# A nanobody against an archaeal 4-vinyl reductase domain protein

The target is a 4-vinyl reductase (4VR) domain-containing protein from a Nitrososphaerota archaeon: MQQPDSVQLPKIEDFYDLSYESGEIHLRGVKGRAFMLPTKAWATLRASLSHLFKENAIQFMSHAGYAVGISFVEQTQKLEGKPKKLLRILLSIAKTSGWGHFSIEGDTDNGTQLTVIAKNCSFCHNETSTESPVCYFLVGFVNGLVDSLYGKPHTAAETRCGGMGGETCEIKIRELRPATGGETRGSNDRIVTRKSGAEESRS

The starting binder is a nanobody: QVQLQESGGGLVQPGGSLRLSCAASGSISGIFRVGWYRQAPGKQREPVAISRNFLPPAYAEPVKGRFTISRDNAQNKVYLQMNSLKPEDTAVYYCWLHEFGDEDASWGQGTQVTVSS

The predicted pose of the binder on its target:
Amino acid sequence: MQQPDSVQLPKIEDFYDLSYESGEIHLRGVKGRAFMLPTKAWATLRASLSHLFKENAIQFMSHAGYAVGISFVEQTQKLEGKPKKLLRILLSIAKTSGWGHFSIEGDTDNGTQLTVIAKNCSFCHNETSTESPVCYFLVGFVNGLVDSLYGKPHTAAETRCGGMGGETCEIKIRELRPATGGETRGSNDRIVTRKSGAEESRS
Amino acid sequence: QVQLQESGGGLVQPGGSLRLSCAASGSISGIFRVGWYRQAPGKQREPVAISRNFLPPAYAEPVKGRFTISRDNAQNKVYLQMNSLKPEDTAVYYCWLHEFGDEDASWGQGTQVTVSS
């Protein structure tokens, strides 16, 4: 009734060079130093920013993630290949950094519509029953990766989140496209909304 | 509900310059990304320039070194300085802005730029 002998699984030291004397950690395959942050420390940081900045914390965390995603591509862009291969490599590095397990669905060849699915996401690990998705840093990060790799702007949103009690985090990413003829749904709606109650000189 | 209106387009000779302006009806100081797209006759719209907080501006390859994006958060305006204009720059130029979390960007109506002898 003994458990089977363990399969020799990858060890954390297979992905890091650690110097105990200097206190330096280097993630193999990425330029520069790394450090570890417990998921509880991240949850505390997120909660602190949310208390201080309220709904603006979403934009700040998404922006920070986007900038980090751009930087991450630049730090590893010596790897050659098509965008879909590089996206998989970069998400695999995030996995070995403890961010979670990632998979990609959709048009990975052209990058017009993608879904990034994260299991065991560290960014919502310590969250319970949130009213809305909370992985804004990760959303920004993935948006930055995709924009850089495919050379065009995208919109990204978390449509399922483990912090809300789901099994996965799902981030939908879509190429940003203007409406035909310079008119957009949003621009048209805002014009109509501005003119509700009284039509101005244009009509 | 931010509305955008472009101006500053027109007819210019090759080698000339134009400065496009985009006026926003509301604050842009908190907006992460603002930029310009263009659509030439018979072609799809394509990105031209993007202004992003904390990051250097990004430009499409055909316009690098010739075009400069900037913004004035106090006046809620975005600019595109276009130098050394070429006939292939002939297009309708659209201003846009996008906040993280929004499903779609806000777009202007466009301004025509024509580069012709």
């Amino acid at each position: 009734m003994q458990q089977p002998d363990s399969v020799q699984l990858p060890k954390i030291e297979d992905f890091y060079d650690l110097s105990y004397e200097s206190g330096e950690i280097h993630l193999r395959g990425v330029k520069g130093r790394a450090f570890m942050l417990p998921t509880k420390a991240w949850a505390t940081l997120r909660a602190s920013l949310s208390h201080l900045f309220k709904e603006n914390a979403i934009q700040f965390m998404s922006h920070a993630g986007y900038a980090v995603g751009i930087s991450f591509v630049e730090q590893t862009q010596k790897l050659e290949g098509k965008p879909k291969k590089l996206l998989r490599i970069l998400l695999s590095i995030a996995k070995t950094s403890g961010w979670g397990h990632f998979s990609i669905e959709g048009d990975t060849d052209n990058g017009t519509q993608l879904t990034v699915i994260a299991k065991n996401c560290s960014f919502c690990h310590n969250e319970t029953s949130t009213e809305s998705p909370v992985c804004y840093f990760l959303v920004g990060f993935v948006n930055g990766l995709v924009d850089s790799l495919y050379g065009k702007p995208h919109t990204a949103a978390e449509t399922r989140c483990g912090g809300m009690g789901g099994e996965t985090c799902e981030i939908k990413i879509r190429e940003l496209r203007p409406a035909t003829g310079g008119e957009t749904r949003g621009s048209n709606d805002r014009i109509v909304t501005r003119k509700s109650g009284a039509e101005e000189s244009r009509s | 509900q931010v509305q955008l209106q472009e101006s500053g387009g027109g007819l210019v000779q090759p080698g000339g310059s134009l400065r496009l302006s985009c006026a926003a009806s509301g604050s842009i100081s908190g907006i992460f990304r603002v930029g310009w797209y263009r659509q030439a006759p018979g072609k799809q719209r394509e990105p031209v320039a993007i202004s992003r907080n904390f990051l250097p501006p990004a430009y499409a390859e055909p316009v690098k070194g010739r075009f400069t994006i900037s913004r004035d958060n106090a006046q809620n305006k975005v600019y595109l300085q276009m130098n050394s204009l070429k006939p292939e720059d002939t297009a309708v130029y659209y201003c846009w802005l996008h906040e993280f979390g929004d499903e779609d960007a806000s777009w202007g109506q466009g301004t025509q730029v024509t580069v012709s002898s």

The site combines a helical face of the target (Q59, H63, Y66, D147) with neighboring strands and loops (K152 to A157, R174 to T180). The binder engages it with all three CDR loops and part of its framework. Numbering is sequential along each chain, with no antibody scheme. All structures and binding outcomes here come from computation, not measurement. Each trial mutates the parent, the best design so far.

1. A variant with N53→S and F54→Q in CDR2 and S106→W in CDR3 is predicted to bind about as well as the parent. The pose shifts, position 53 loses its backbone hydrogen bond to target H63, and position 54 stops packing there. W106 only grazes target G186 and D189. The starting design remains the parent.

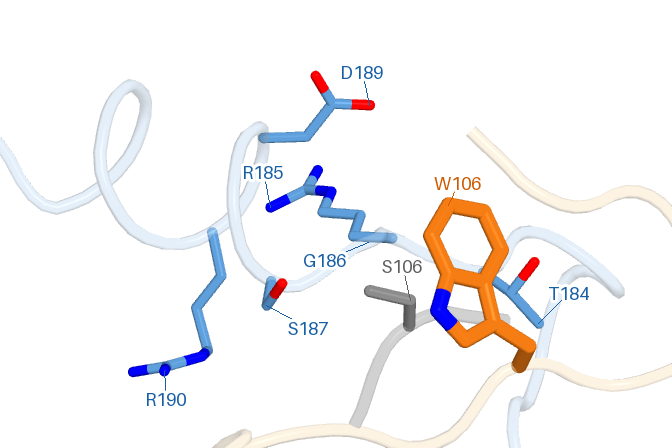
S106→W near target G186 and D189, with the old side chain gray, the new one orange and target residues blue. The close-ups each come from a single predicted structure, whose polar contacts are dashed; the text goes by what most predictions agree on, which may be fewer bonds.

2. With I50→F, F54→L and L55→I in CDR2, predicted binding improves. In a shifted pose, F50 covers target K152 as well as P153, and I55 adds target I70 to its contacts with Y66 and A67. L54 makes no steady contact. Broader nonpolar packing may outweigh that loss, and all three mutations carry forward.

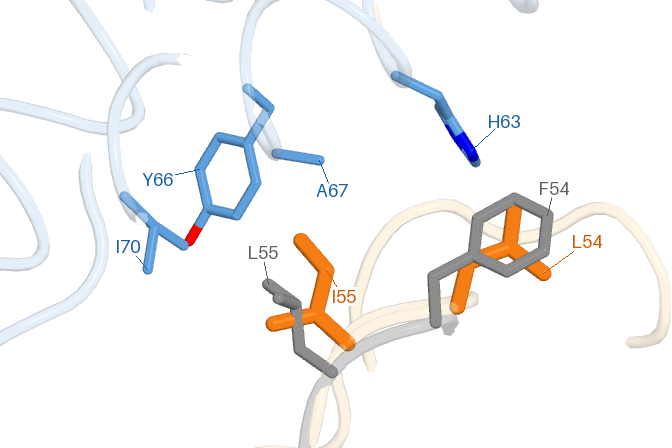
L55→I and F54→L beside target H63, Y66, A67 and I70.

3. Here I31→F in CDR1 joins F100→Y and D104→E in CDR3, and computed binding is greatly enhanced. Where I31 has no steady contact, F31 packs against target Q59, F60 and H63. Position 100 moves from target S62 and V139 to S62, H63 and Y66. The pose shifts, binder F32 leaves the helix, and position 104 gives up its salt bridge to target R174. The two new rings plausibly fit the helical face well, though neither is tested alone. This becomes the parent.

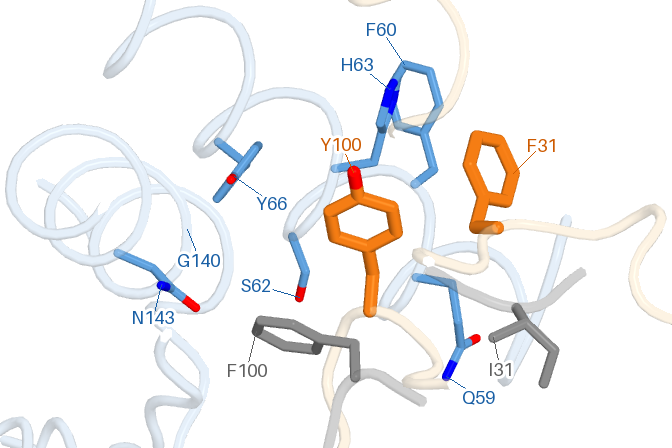
F100→Y and I31→F with target Q59, F60, S62, H63 and Y66.

4. With the reversions F31→I, F50→I and Y100→F, binding is expected to decrease. I31 and I50 merely brush target H63 and P153, respectively. F100 leaves target H63 and Y66 for V139, G140 and N143, while binder Y37 and W96 lose contacts with target L176. Reduced aromatic coverage may be responsible, and the parent stays.

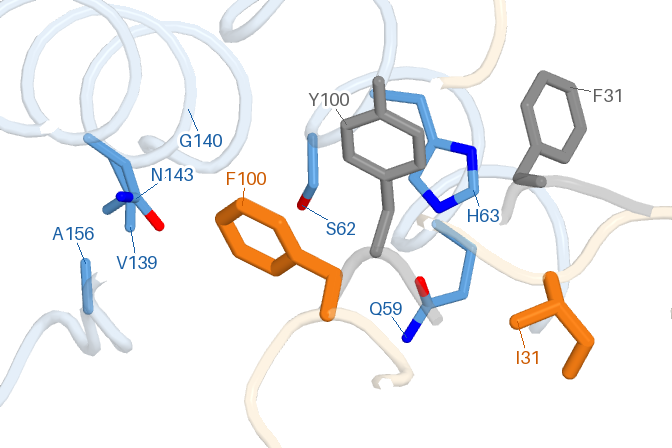
Y100→F and F31→I with target Q59, S62, H63, V139 and N143.

5. Per the model, E99→R in CDR3 probably enhances recognition of the target. Both side chains pack against target Q59, and binder framework residue Y37 gains packing on target L176. No new salt bridge appears, so the contacts do little to explain why reversing the charge helps. R99 carries forward.

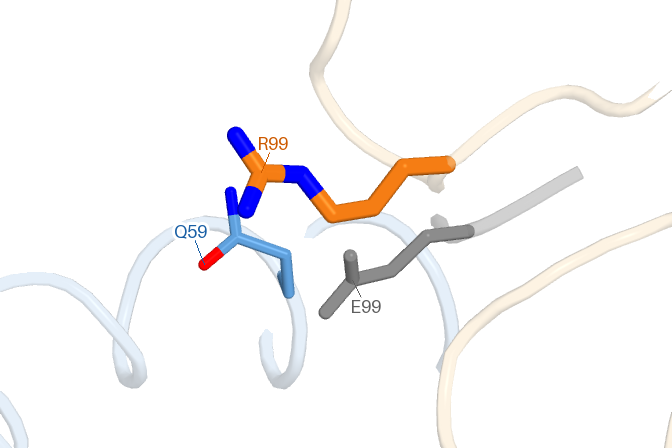
E99→R beside target Q59.

6. Relative to the parent, R99→S weakens the predicted association. Serine hydrogen-bonds to target Q59 instead of packing against it, the pose shifts, and binder Y37 loses its hydrogen bond to the target L176 backbone. A new polar contact apparently cannot offset these losses, so R99 stays.

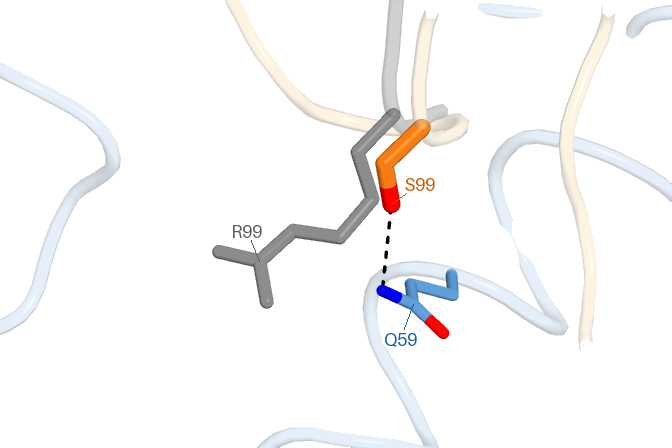
R99→S beside target Q59.

7. The R33→K variant, in CDR1, is modelled as the weaker binder. Lysine retains the packing on target Y66, the salt bridge to D147 and the hydrogen bond to the H154 backbone. However, the pose shifts and binder Y37 lets go of target L176. Arginine's broad guanidinium group may satisfy these partners in a better geometry, and it stays.

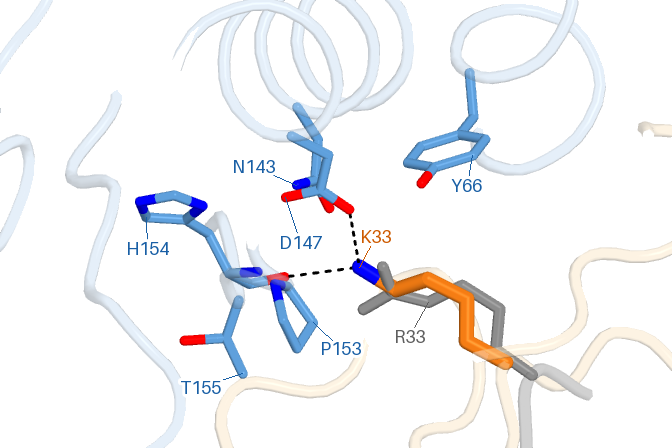
R33→K among target Y66, D147 and H154.

8. In the presence of F31→R, R33→S and E103→F, predicted binding falls sharply. R31 keeps target Q59 and F60 and hydrogen-bonds to N56, but loses H63. S33 has no steady contact. F103 in CDR3 spreads over the target strands but cannot form glutamate's salt bridge to target R174. Losing both charge pairs probably outweighs the added packing, and the variant is dropped.

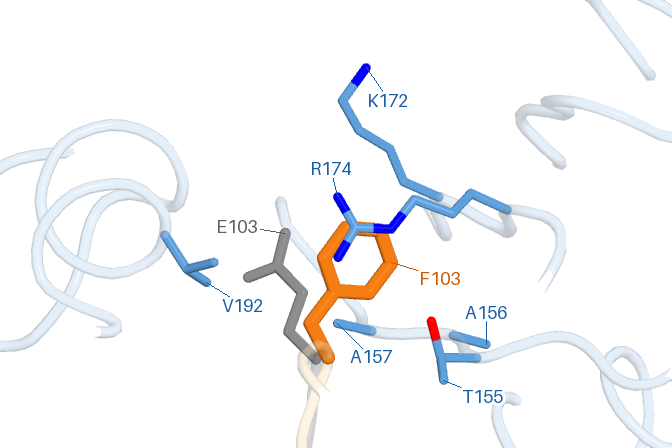
E103→F against target T155, A156, A157, K172 and R174.

9. Here A105→F in CDR3 is examined, and it diminishes computed binding. Alanine packs on target L176, while the ring also reaches H154 and T155. The pose shifts and binder Y37 loses its hydrogen bond to the L176 backbone, suggesting that extra bulk disturbs a close fit. A105 stays.

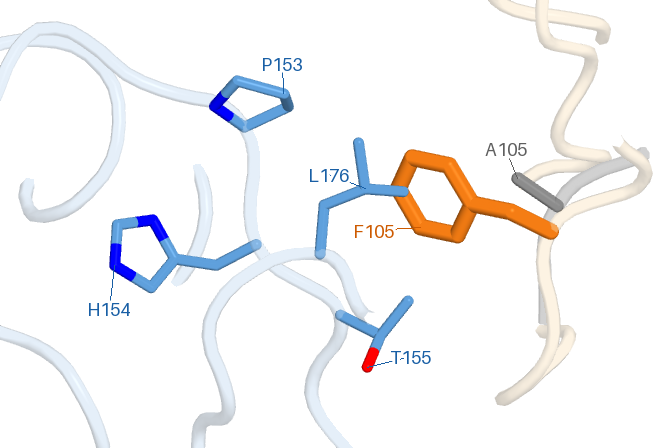
A105→F with target P153, H154, T155 and L176.

10. With F31→E, R52→H and A105→L together, binding is expected to decrease greatly. E31 hardly reaches the target helix that F31 covers. H52 in CDR2 adds a hydrogen bond to target H63, and L105 extends to target P153 and P178. In the shifted pose, binder F50 leaves target P153 and binder I55 leaves target Y66. The new contacts seem a poor trade, and the parent stays.

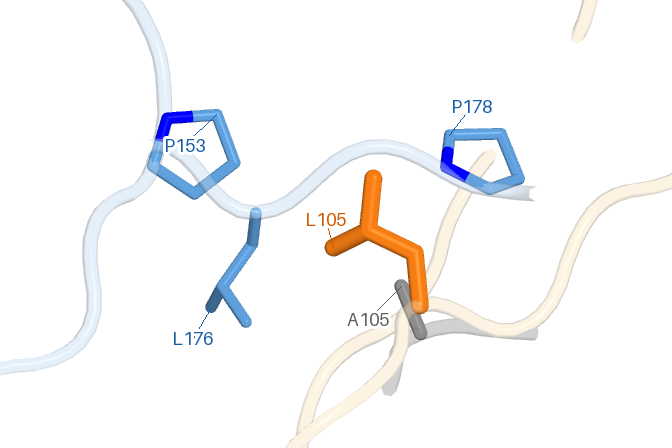
A105→L near target P153, L176 and P178, with the old binder laid onto the new pose.

11. Per the model, R52→H alone probably impairs recognition. Histidine packs on target Y66 as arginine does, and although the pose shifts, the contacts offer no clear cause. The drop is smaller than in trial 10, suggesting that the other two mutations there add to the cost. R52 stays.

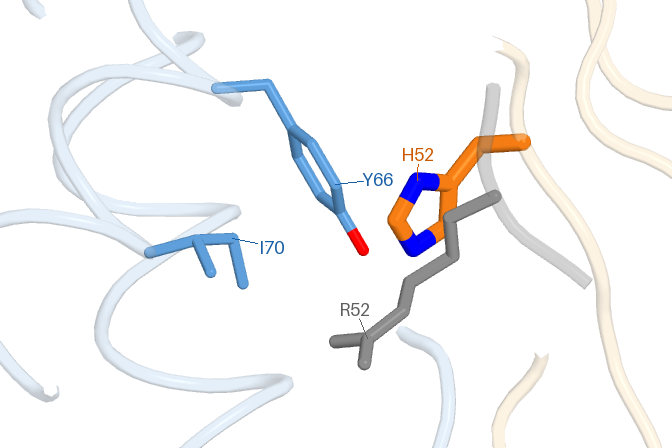
R52→H beside target Y66 and I70.

12. Relative to the parent, R52→W greatly weakens the predicted association. Tryptophan still packs on target Y66, but the pose shifts, binder I55 loses Y66, and binder E103 loses its salt bridge to target R174. This position may need arginine's flexibility or charge, which neither ring tried reproduces. The parent is kept.

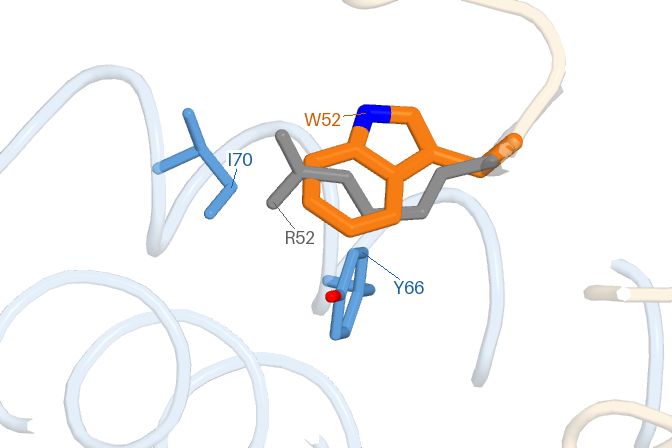
R52→W beside target Y66 and I70.

13. The variant with L54→E in CDR2 and G101→D and D102→Y in CDR3 is predicted to be the weaker binder. All three original residues only skim the target. E54 now hydrogen-bonds to target H63, D101 remains marginal, and Y102 packs on R190 and R202 near the target's C terminus. The pose shifts and binder F31 loses H63, which may cost more than these contacts return. None is kept.

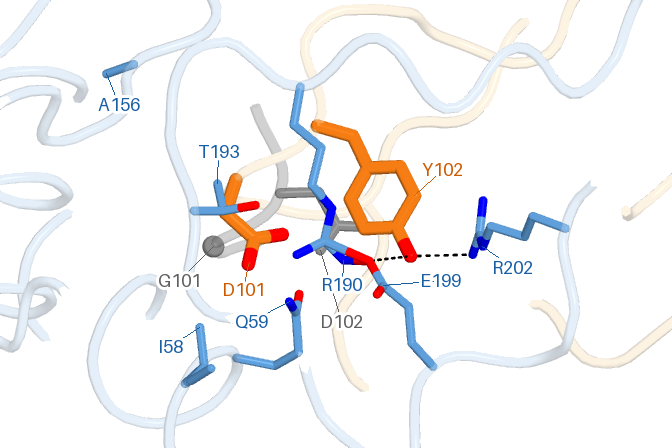
D102→Y and G101→D near target I58, Q59, R190 and R202.

14. With F31→I, P56→K and Y100→I, modelled binding is diminished. I31 keeps target Q59 and F60, and I100 keeps S62 and Y66, but both lose target H63. Position 56 in CDR2 has no steady contact either way. Branched side chains seem to cover this helix less fully than rings, and the parent stays.

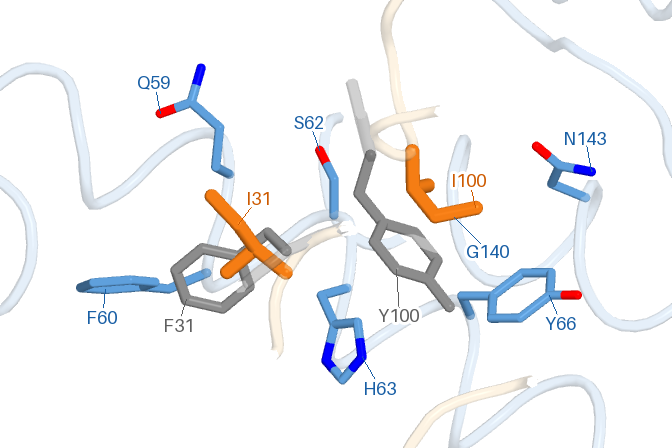
Y100→I and F31→I with target Q59, F60, S62, H63 and Y66.

15. Here R33→H is examined, and it severely reduces predicted binding. Histidine keeps the packing on target Y66 but loses both D147 and the H154 backbone. Binder E103 also loses target T155 and A157 as the pose shifts. Shorter and mostly neutral, histidine probably cannot span these polar partners as arginine and lysine do. R33 stays.

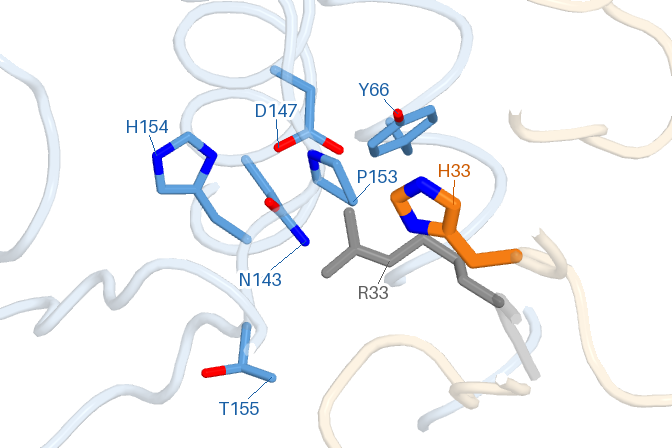
R33→H among target Y66, D147 and H154.

The best design is the one from trial 5, predicted to bind far better than the start, with a confidently modelled interface. It carries I31→F, I50→F, F54→L, L55→I, E99→R, F100→Y and D104→E.

Its sequence is: QVQLQESGGGLVQPGGSLRLSCAASGSISGFFRVGWYRQAPGKQREPVAFSRNLIPPAYAEPVKGRFTISRDNAQNKVYLQMNSLKPEDTAVYYCWLHRYGDEEASWGQGTQVTVSS

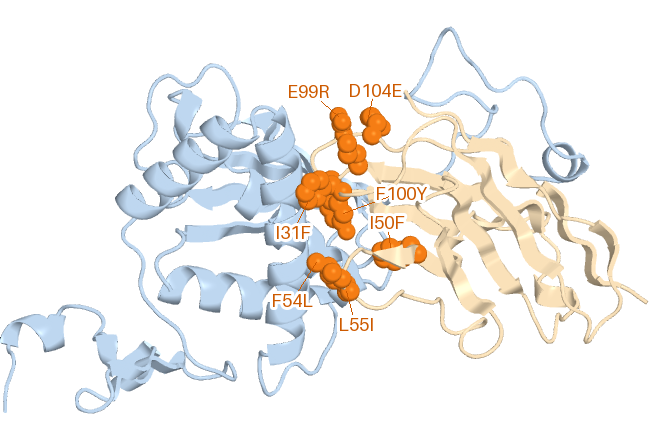
The whole final complex, with the target pale blue, the binder pale orange and side chains that differ from the start as orange spheres.

The predictions favor broad packing along the target's Q59 to I70 helix, from aromatic binder residues F31 and Y100 and nonpolar I55, with binder F50 covering target K152 and P153. These preferences come from combined mutations, so individual credit is uncertain. Single mutations favor arginine at binder position 33, bridging target D147 and the H154 backbone, at 52 against target Y66, and at 99 against target Q59. Binder E103 supplies an acidic partner for target R174, while binder Y37, W96, W107 and a small A105 gather around target L176.

The predictions disfavor short side chains at binder position 33, rings at 52, bulk at 105, and changes that pull binder Y37 away from target L176. An added hydrogen bond or larger side chain tends not to pay when it displaces the contacts already holding the pose.